# Reading a nanobody's interface with a fimbrial protein

The target was a fimbrial protein from Enterobacterales, possibly a single domain of it: ALPSAGSTAAATKFTIKLINCPTTVTAASVKFDAESYLGDDSVIKLKQETGVATGVGIQITDDVNTIIPLFTASKTYPLKNGVENSLDFRARYIAKSDTVTTGPANGTAKFTINYN

The starting binder was a 125-residue nanobody: QVQLVESGGGVVQPGRSLRLSCAASGSTSNIIIMGWYRQAPGKQRELVASILVADGTTNYADSVKGRFTISRDNSKNTMYLQMNSLKPEDTAVYYCYADVIEVTGDGYLDFYIYWGQGTQVTVSS

Computed backbone of the complex, before any changes:
């Protein structure tokens, strides 16, 4: 059975790799933009398609599990000059209803890198 | 793109075992979860088991806990489902799936699910 509202699946790590960073910057943050789940900016709404899972969305955190709301910059990550930098994030599915249905759970978000 | 190919299905008697395999190819470095769904005739597709690629965390449907074991061989991008103590209720088409997160150079984060073609498991006397 699927979890109740507020429940989360185990988070899965993903990485945004920065190549060719400007040599004058020392840090970066990331902002994620997507359609919110019913006005909750902490949860990405799934792509609407036939049979899509209901009552569930996608949540992004930084590498220390701090939730990154949509439209809001993450914490800053330090950058090293002259090398590829990896910014680690986590994503998880989160139940937003006590009644969750199974199905496709695709989604998308635009991200923007802010250099400091 | 990720391609998934299942194998290992068949017809077995109750109480016996089968081992399913799912080989992944293509852009496999972006796979974050692999797992199995099954679908019996006239029923909805249901989650059987999943495994998180990064740390091996597993999840099982209550109906298969203690009988089925999911595992993964990182070197081969192959996932396995060991199915012990099979029951007639386990009869279904078993589908491998993979959850993929893609980070594009265009500034998009995309979540996809890829499915295999399915392999039939039939448990009957």
């Amino acid at each position: 059975a699927l979890p109740s509202a507020g429940s989360t699946a185990a988070a899965t790590k993903f990485t945004i790799k920065l190549i060719n960073c400007p040599t004058t910057v020392t840090a970066a943050s990331v902002k994620f933009d997507a359609e919110s789940y019913l006005g909750d900016d902490s949860v990405i709404k799934l792509k609407q398609e036939t049979g899509v899972a209901t009552g569930v969305g996608i949540q992004i955190t930084d590498d220390v599990n701090t939730i990154i709301p949509l439209f809001t910059a993450s914490k800053t990550y330090p950058l090293k000059n002259g090398v590829e930098n990896s910014l680690d994030f986590r994503a998880r599915y989160i139940a937003k209803s006590d009644t969750v249905t199974t199905g496709p759970a695709n989604g998308t978000a635009k991200f923007t890198i802010n250099y400091n | 793109q990720v391609q998934l190919v299942e194998s290992g299905g068949g017809v077995v008697q109750p109480g016996r075992s089968l081992r399913l395999s799912c080989a992944a190819s293509g852009s496999t470095s972006n796979i974050i979860i692999m797992g199995w769904y099954r679908q019996a005739p006239g029923k909805q597709r249901e989650l059987v088991a999943s495994i998180l690629v990064a740390d091996g965390t597993t999840n099982y449907a209550d109906s298969v806990k203690g009988r089925f074991t999911i595992s993964r061989d990182n070197s081969k991008n192959t996932m396995y489902l060991q199915m012990n103590s099979l029951k007639p209720e386990d009869t279904a088409v078993y589908y491998c799936y993979a959850d993929v997160i893609e980070v594009t150079g265009d500034g998009y984060l995309d979540f996809y699910i890829y499915w295999g073609q399915g392999t039939q498991v039939t448990v009957s006397s």

The site took in the target's strands at T12 to I16 and G107 to F111, nearby strand residues such as F32, I58, A91 and Y93, and adjoining loops. The nanobody, numbered sequentially here, approached mainly through CDR3. Every structure and binding call below was computed, and none was measured.

## The CDR3 strand

With G to D at position 107, the target was predicted to be engaged worse than by the current lead, the starting nanobody. The glycine had made a backbone hydrogen bond with target F111, whereas the variant had no reliable pose. Glycine allows backbone shapes that other residues resist, which may have mattered here.

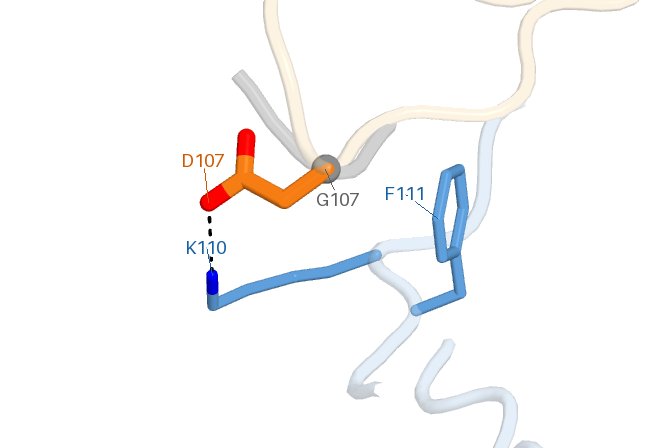
G to D at position 107 near target K110 and F111, with the old side chain gray, the new orange and the target blue. In every panel, a dashed line is a polar contact in that particular model; the text goes by what most predictions agree on, which may be fewer bonds.

Introducing Y to S at position 108 and F to L at position 111 decreased predicted affinity. Binder Y108 had rested on target K110, while binder F111 had touched target I58 and A91 and paired backbones with target G107. With both rings removed, the placement became uncertain and neither substitution could be singled out.

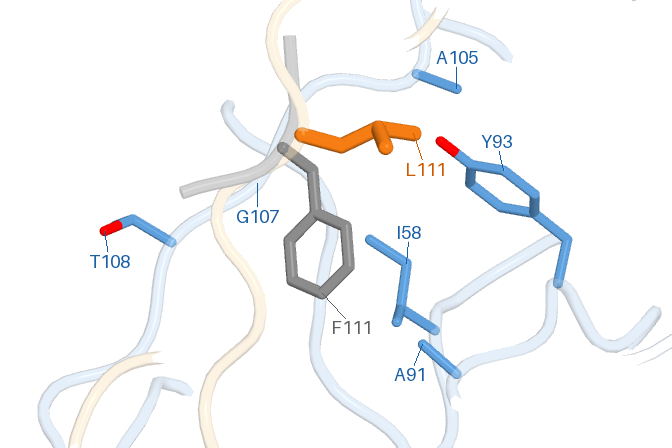
F to L at position 111, overlaid on the earlier pose, with target I58, A91 and G107.

The variant with D to N at position 99 and L to K at position 109 underperformed the current lead in modelled binding. Binder D99 had only grazed target Y93, but L109 had nestled against target F14 and F32. No dependable pose emerged. Burying a charge among those rings was a plausible cost, though untested alone.

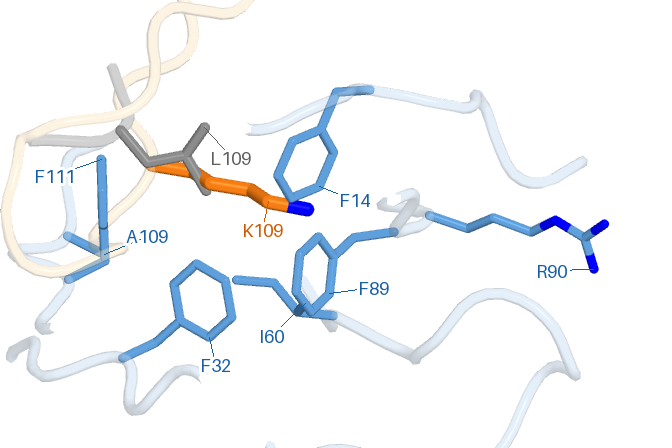
L to K at position 109, overlaid on the earlier pose, with target F14, F32 and I60.

With D to Y at position 110 and I to V at position 113, predicted engagement was about as good as the current lead's. The tyrosine leaned on target T108 where aspartate had hydrogen-bonded, and the shorter valine only brushed target A105 and N106. Both positions seemed tolerant, unless their effects cancelled. The lead was kept.

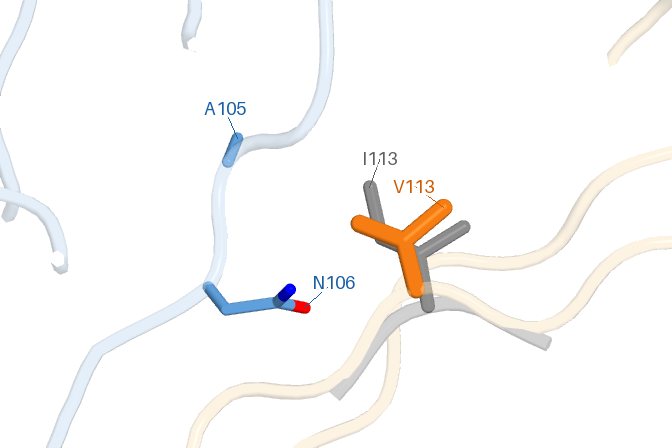
I to V at position 113, beside target A105 and N106.

Introducing F to L at position 111 alone lowered computed affinity and left the pose unresolved. Leucine is also hydrophobic, so the space by target I58 and A91 probably needed the ring's size or flat shape.

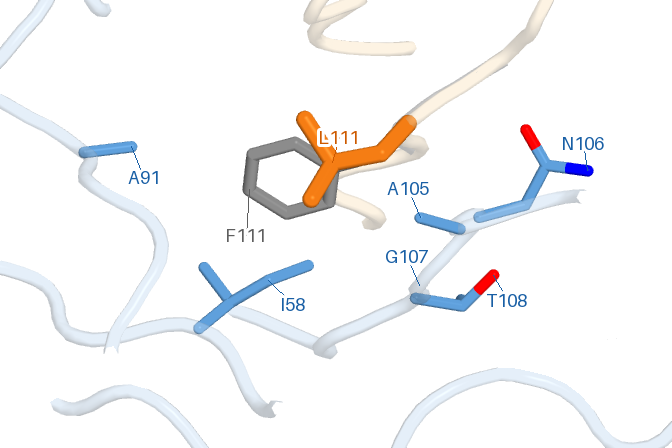
F to L at position 111, with target I58, A91 and G107.

The variant with G to E at position 107 and L to T at position 109 was predicted to underperform the current lead, and could not be placed reliably. Both original residues had paired with the target's backbone, and threonine offered less hydrophobic bulk for target F14 and F32. Either could have been responsible.

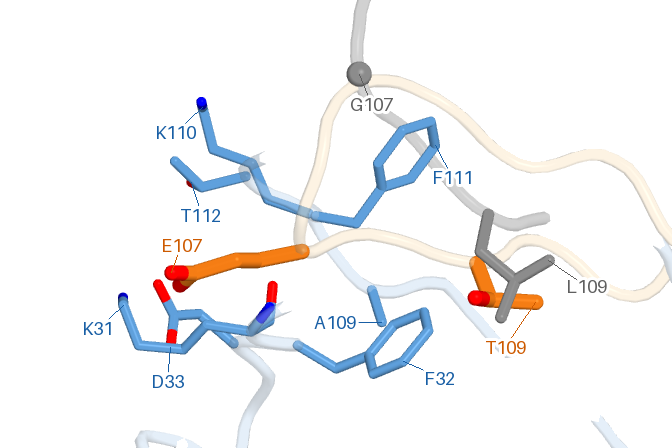
L to T at position 109 and G to E at position 107, overlaid on the earlier pose, with target F32, A109 and F111.

With G to K at position 107, modelled engagement was worse, again without a trustworthy pose. Both charges had now fared poorly opposite target F111, suggesting a need for glycine's smallness or flexibility, although no neutral replacement was tried.

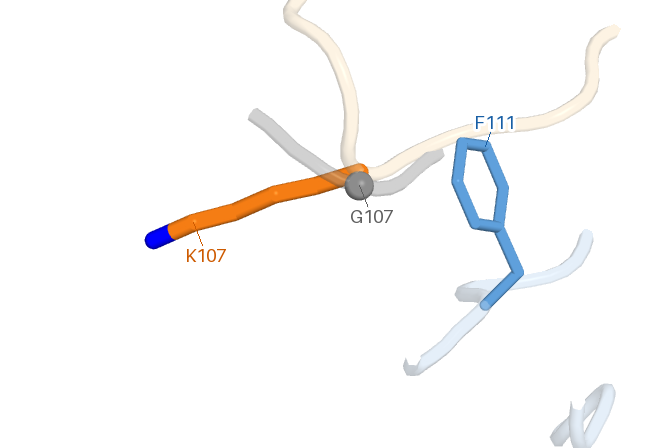
G to K at position 107, next to target F111.

## CDR1 and the middle of CDR3

Introducing I to L at position 32, in CDR1, left predicted affinity about unchanged. The two similarly sized hydrophobic residues each lay against target T12, and isoleucine stayed.

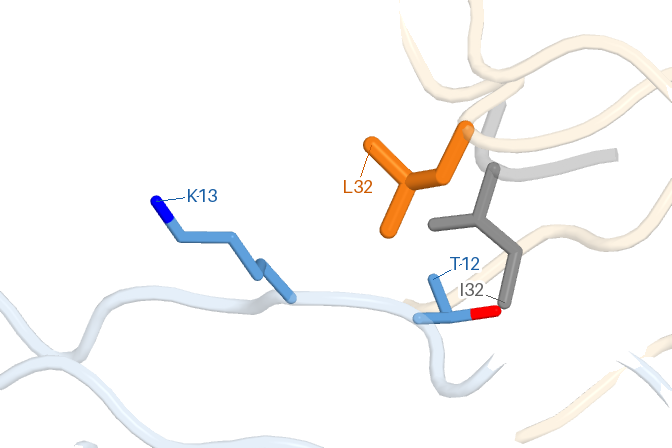
I to L at position 32, with target T12 and K13.

The variant with F to N at position 111 fell short of the current lead in computed binding, with no convincing pose. Small, polar asparagine presumably could not replace the ring against target I58 and A91.

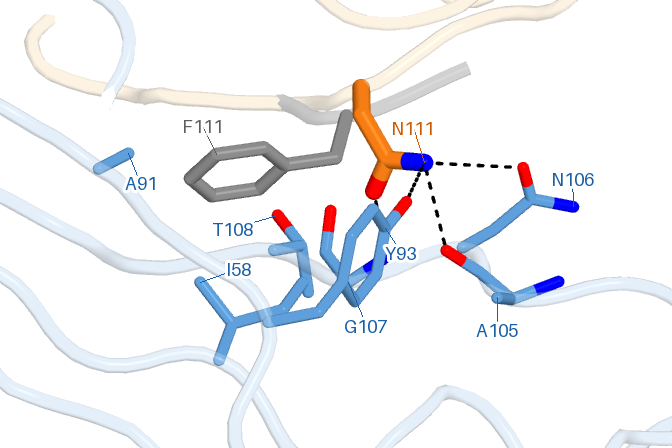
F to N at position 111, with target I58, A91 and G107.

With Y to I at position 112, the target was predicted to be engaged far better, and this became the current lead. Both residues merely skimmed target N106, although CDR2's L52 gained contact with target A10. The contacts hardly explained so large a change. Perhaps isoleucine, whose branched side chain favors extended backbones, steadied CDR3.

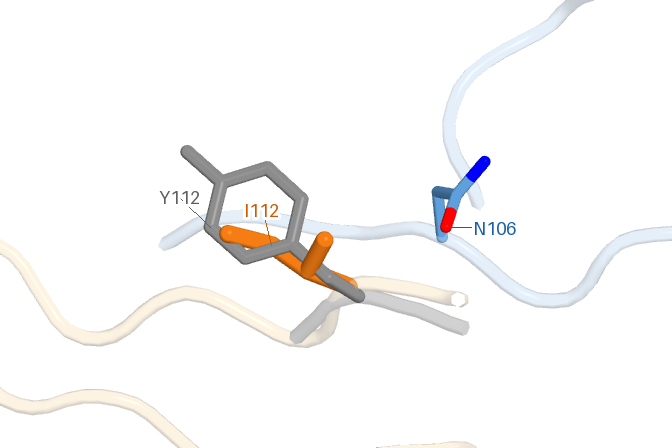
Y to I at position 112, beside target N106.

Introducing Y to D at position 108 sharply decreased predicted affinity. Aspartate formed a salt bridge with target K110, and binder L109 added contact with target A109. Exposed salt bridges often contribute little because water competes for the charges, so the ring's packing on that lysine was probably worth more.

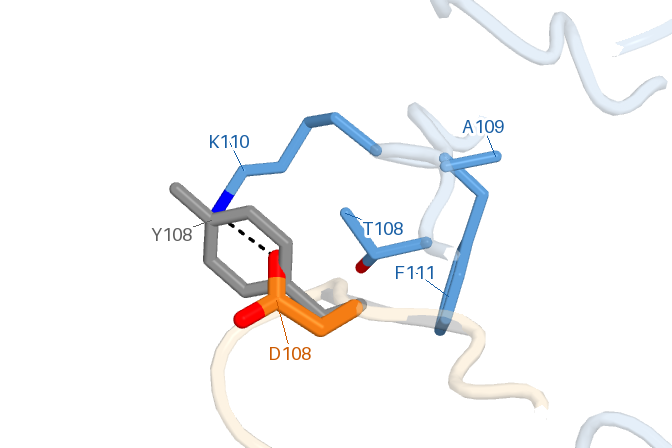
Y to D at position 108, with target T108 through F111.

## CDR1 and the end of CDR3

The variant with I to M at position 32 outperformed the current lead in modelled binding and replaced it. Methionine kept the contact with target T12 and reached target Y93, which also gained a hydrogen bond from binder D99. Its long, flexible chain seemed to offer reach that isoleucine and leucine lacked.

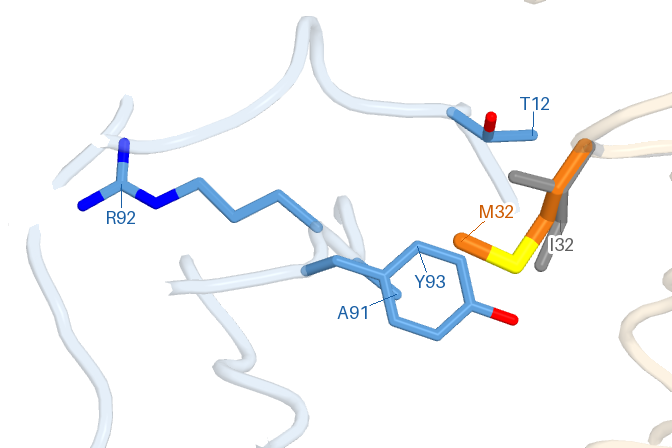
I to M at position 32, with target T12, A91, R92 and Y93.

With I to D at position 31, predicted engagement was worse. Isoleucine had scarcely met target T12, and aspartate instead lay against target K13. CDR3 gained contacts, but binder M32 lost target T12 and Y93, and binder I33 also lost Y93. A shift of CDR1 was the likely cost.

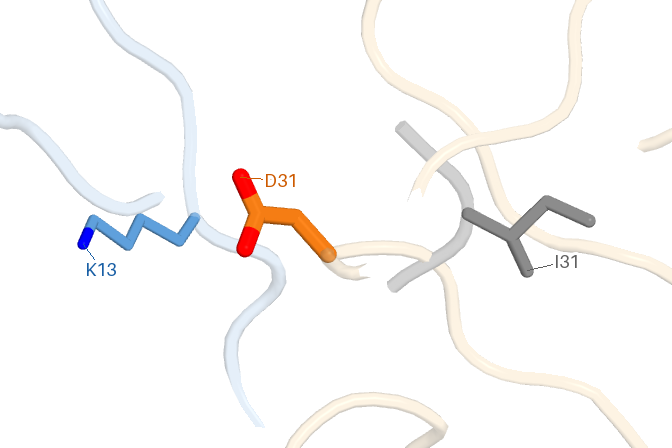
I to D at position 31 by target K13, with the old binder overlaid on the new pose.

Introducing I to V at position 33 and I to R at position 113 increased computed affinity, and both were carried forward. Valine loosened the contact with target Y93. Arginine retained the backbone hydrogen bond to target N106 and traded packing on target P104 for a hydrogen bond to target G103's backbone. Its long polar side chain suited that loop, but neither substitution was tested alone.

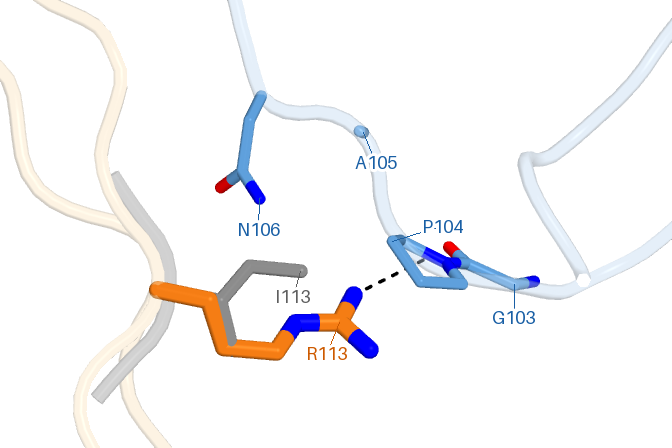
I to R at position 113, along target G103 through N106.

## Around target K110 and F14

The variant with Y to F at position 108 paralleled the current lead in predicted binding. Phenylalanine sat on target K110 just as tyrosine had, implying that the ring mattered more than the hydroxyl. Tyrosine was retained.

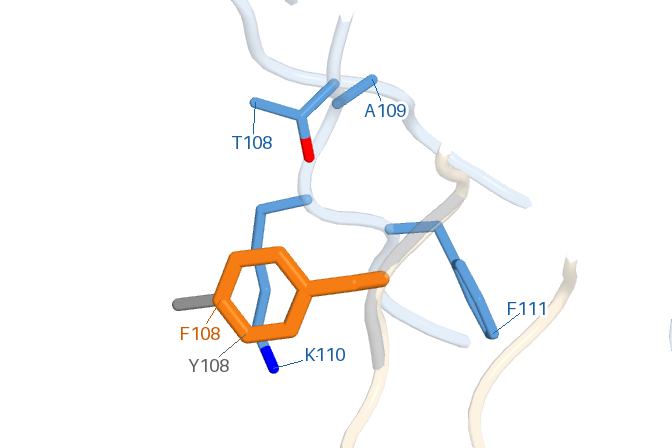
Y to F at position 108, with target T108 through F111.

With N to W at position 30, modelled engagement roughly matched the current lead's. Asparagine had lightly touched target T12, K13 and F14, while tryptophan spread across K13, F14 and T15. The added contact brought no evident benefit and was not kept.

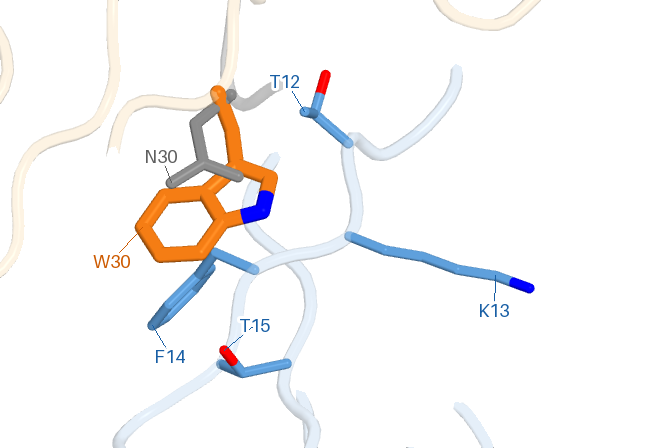
N to W at position 30, with target T12 through T15.

Introducing I to F at position 101 and V to F at position 103 greatly decreased predicted affinity. The rings kept the old contacts around target F14 and added target K13 and T15, respectively, while binder V33 regained target Y93. However, binder L109 lost target F32 and I60, suggesting that the combined bulk pushed it out of place.

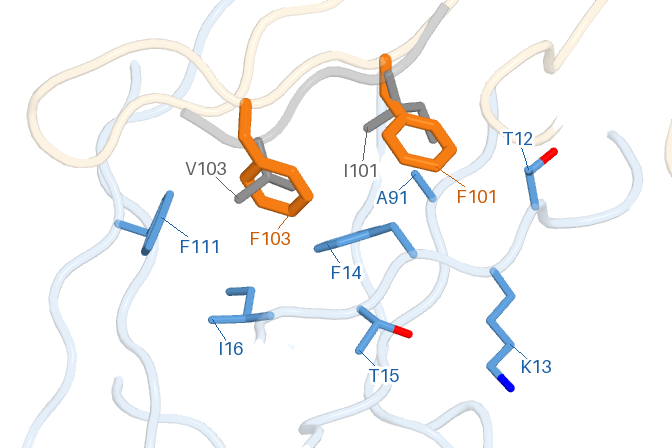
V to F at position 103 and I to F at position 101, with target T12 through I16 and F111.

## The whole interface

The best design carried I to M at position 32, I to V at position 33, Y to I at position 112 and I to R at position 113. It had a confidently modelled interface and was predicted to bind far better than the start.

Its sequence was: QVQLVESGGGVVQPGRSLRLSCAASGSTSNIMVMGWYRQAPGKQRELVASILVADGTTNYADSVKGRFTISRDNSKNTMYLQMNSLKPEDTAVYYCYADVIEVTGDGYLDFIRYWGQGTQVTVSS

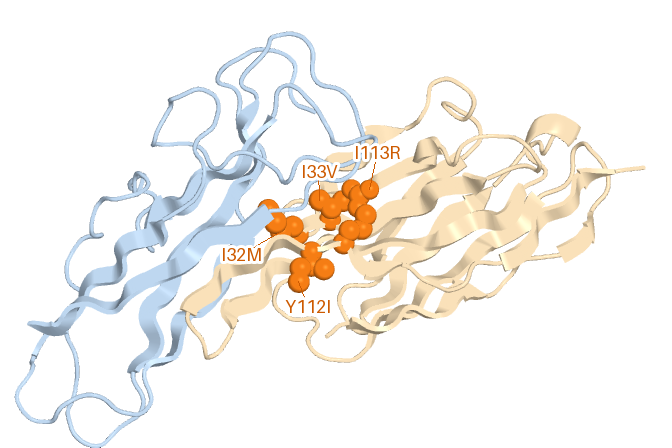
The final complex, with the target pale blue, the binder pale orange and the substituted side chains as orange spheres.

The predictions favored a CDR3 paired backbone to backbone with the target's G107 to F111 strand. On the binder, that meant glycine at 107, an aromatic ring at 108 over target K110, leucine at 109 against target F14, F32 and I60, and phenylalanine at 111 against target I58 and A91. Around this core, they favored isoleucine at 112, methionine at 32 reaching target Y93 and, as a pair, valine at 33 with arginine at 113. Positions 30 and 110 looked more forgiving.

They disfavored charges at binder position 107, aspartate at 31 or 108, smaller side chains at 111, and phenylalanines at 101 and 103 together. Extra contacts appeared worthwhile only when the existing packing survived.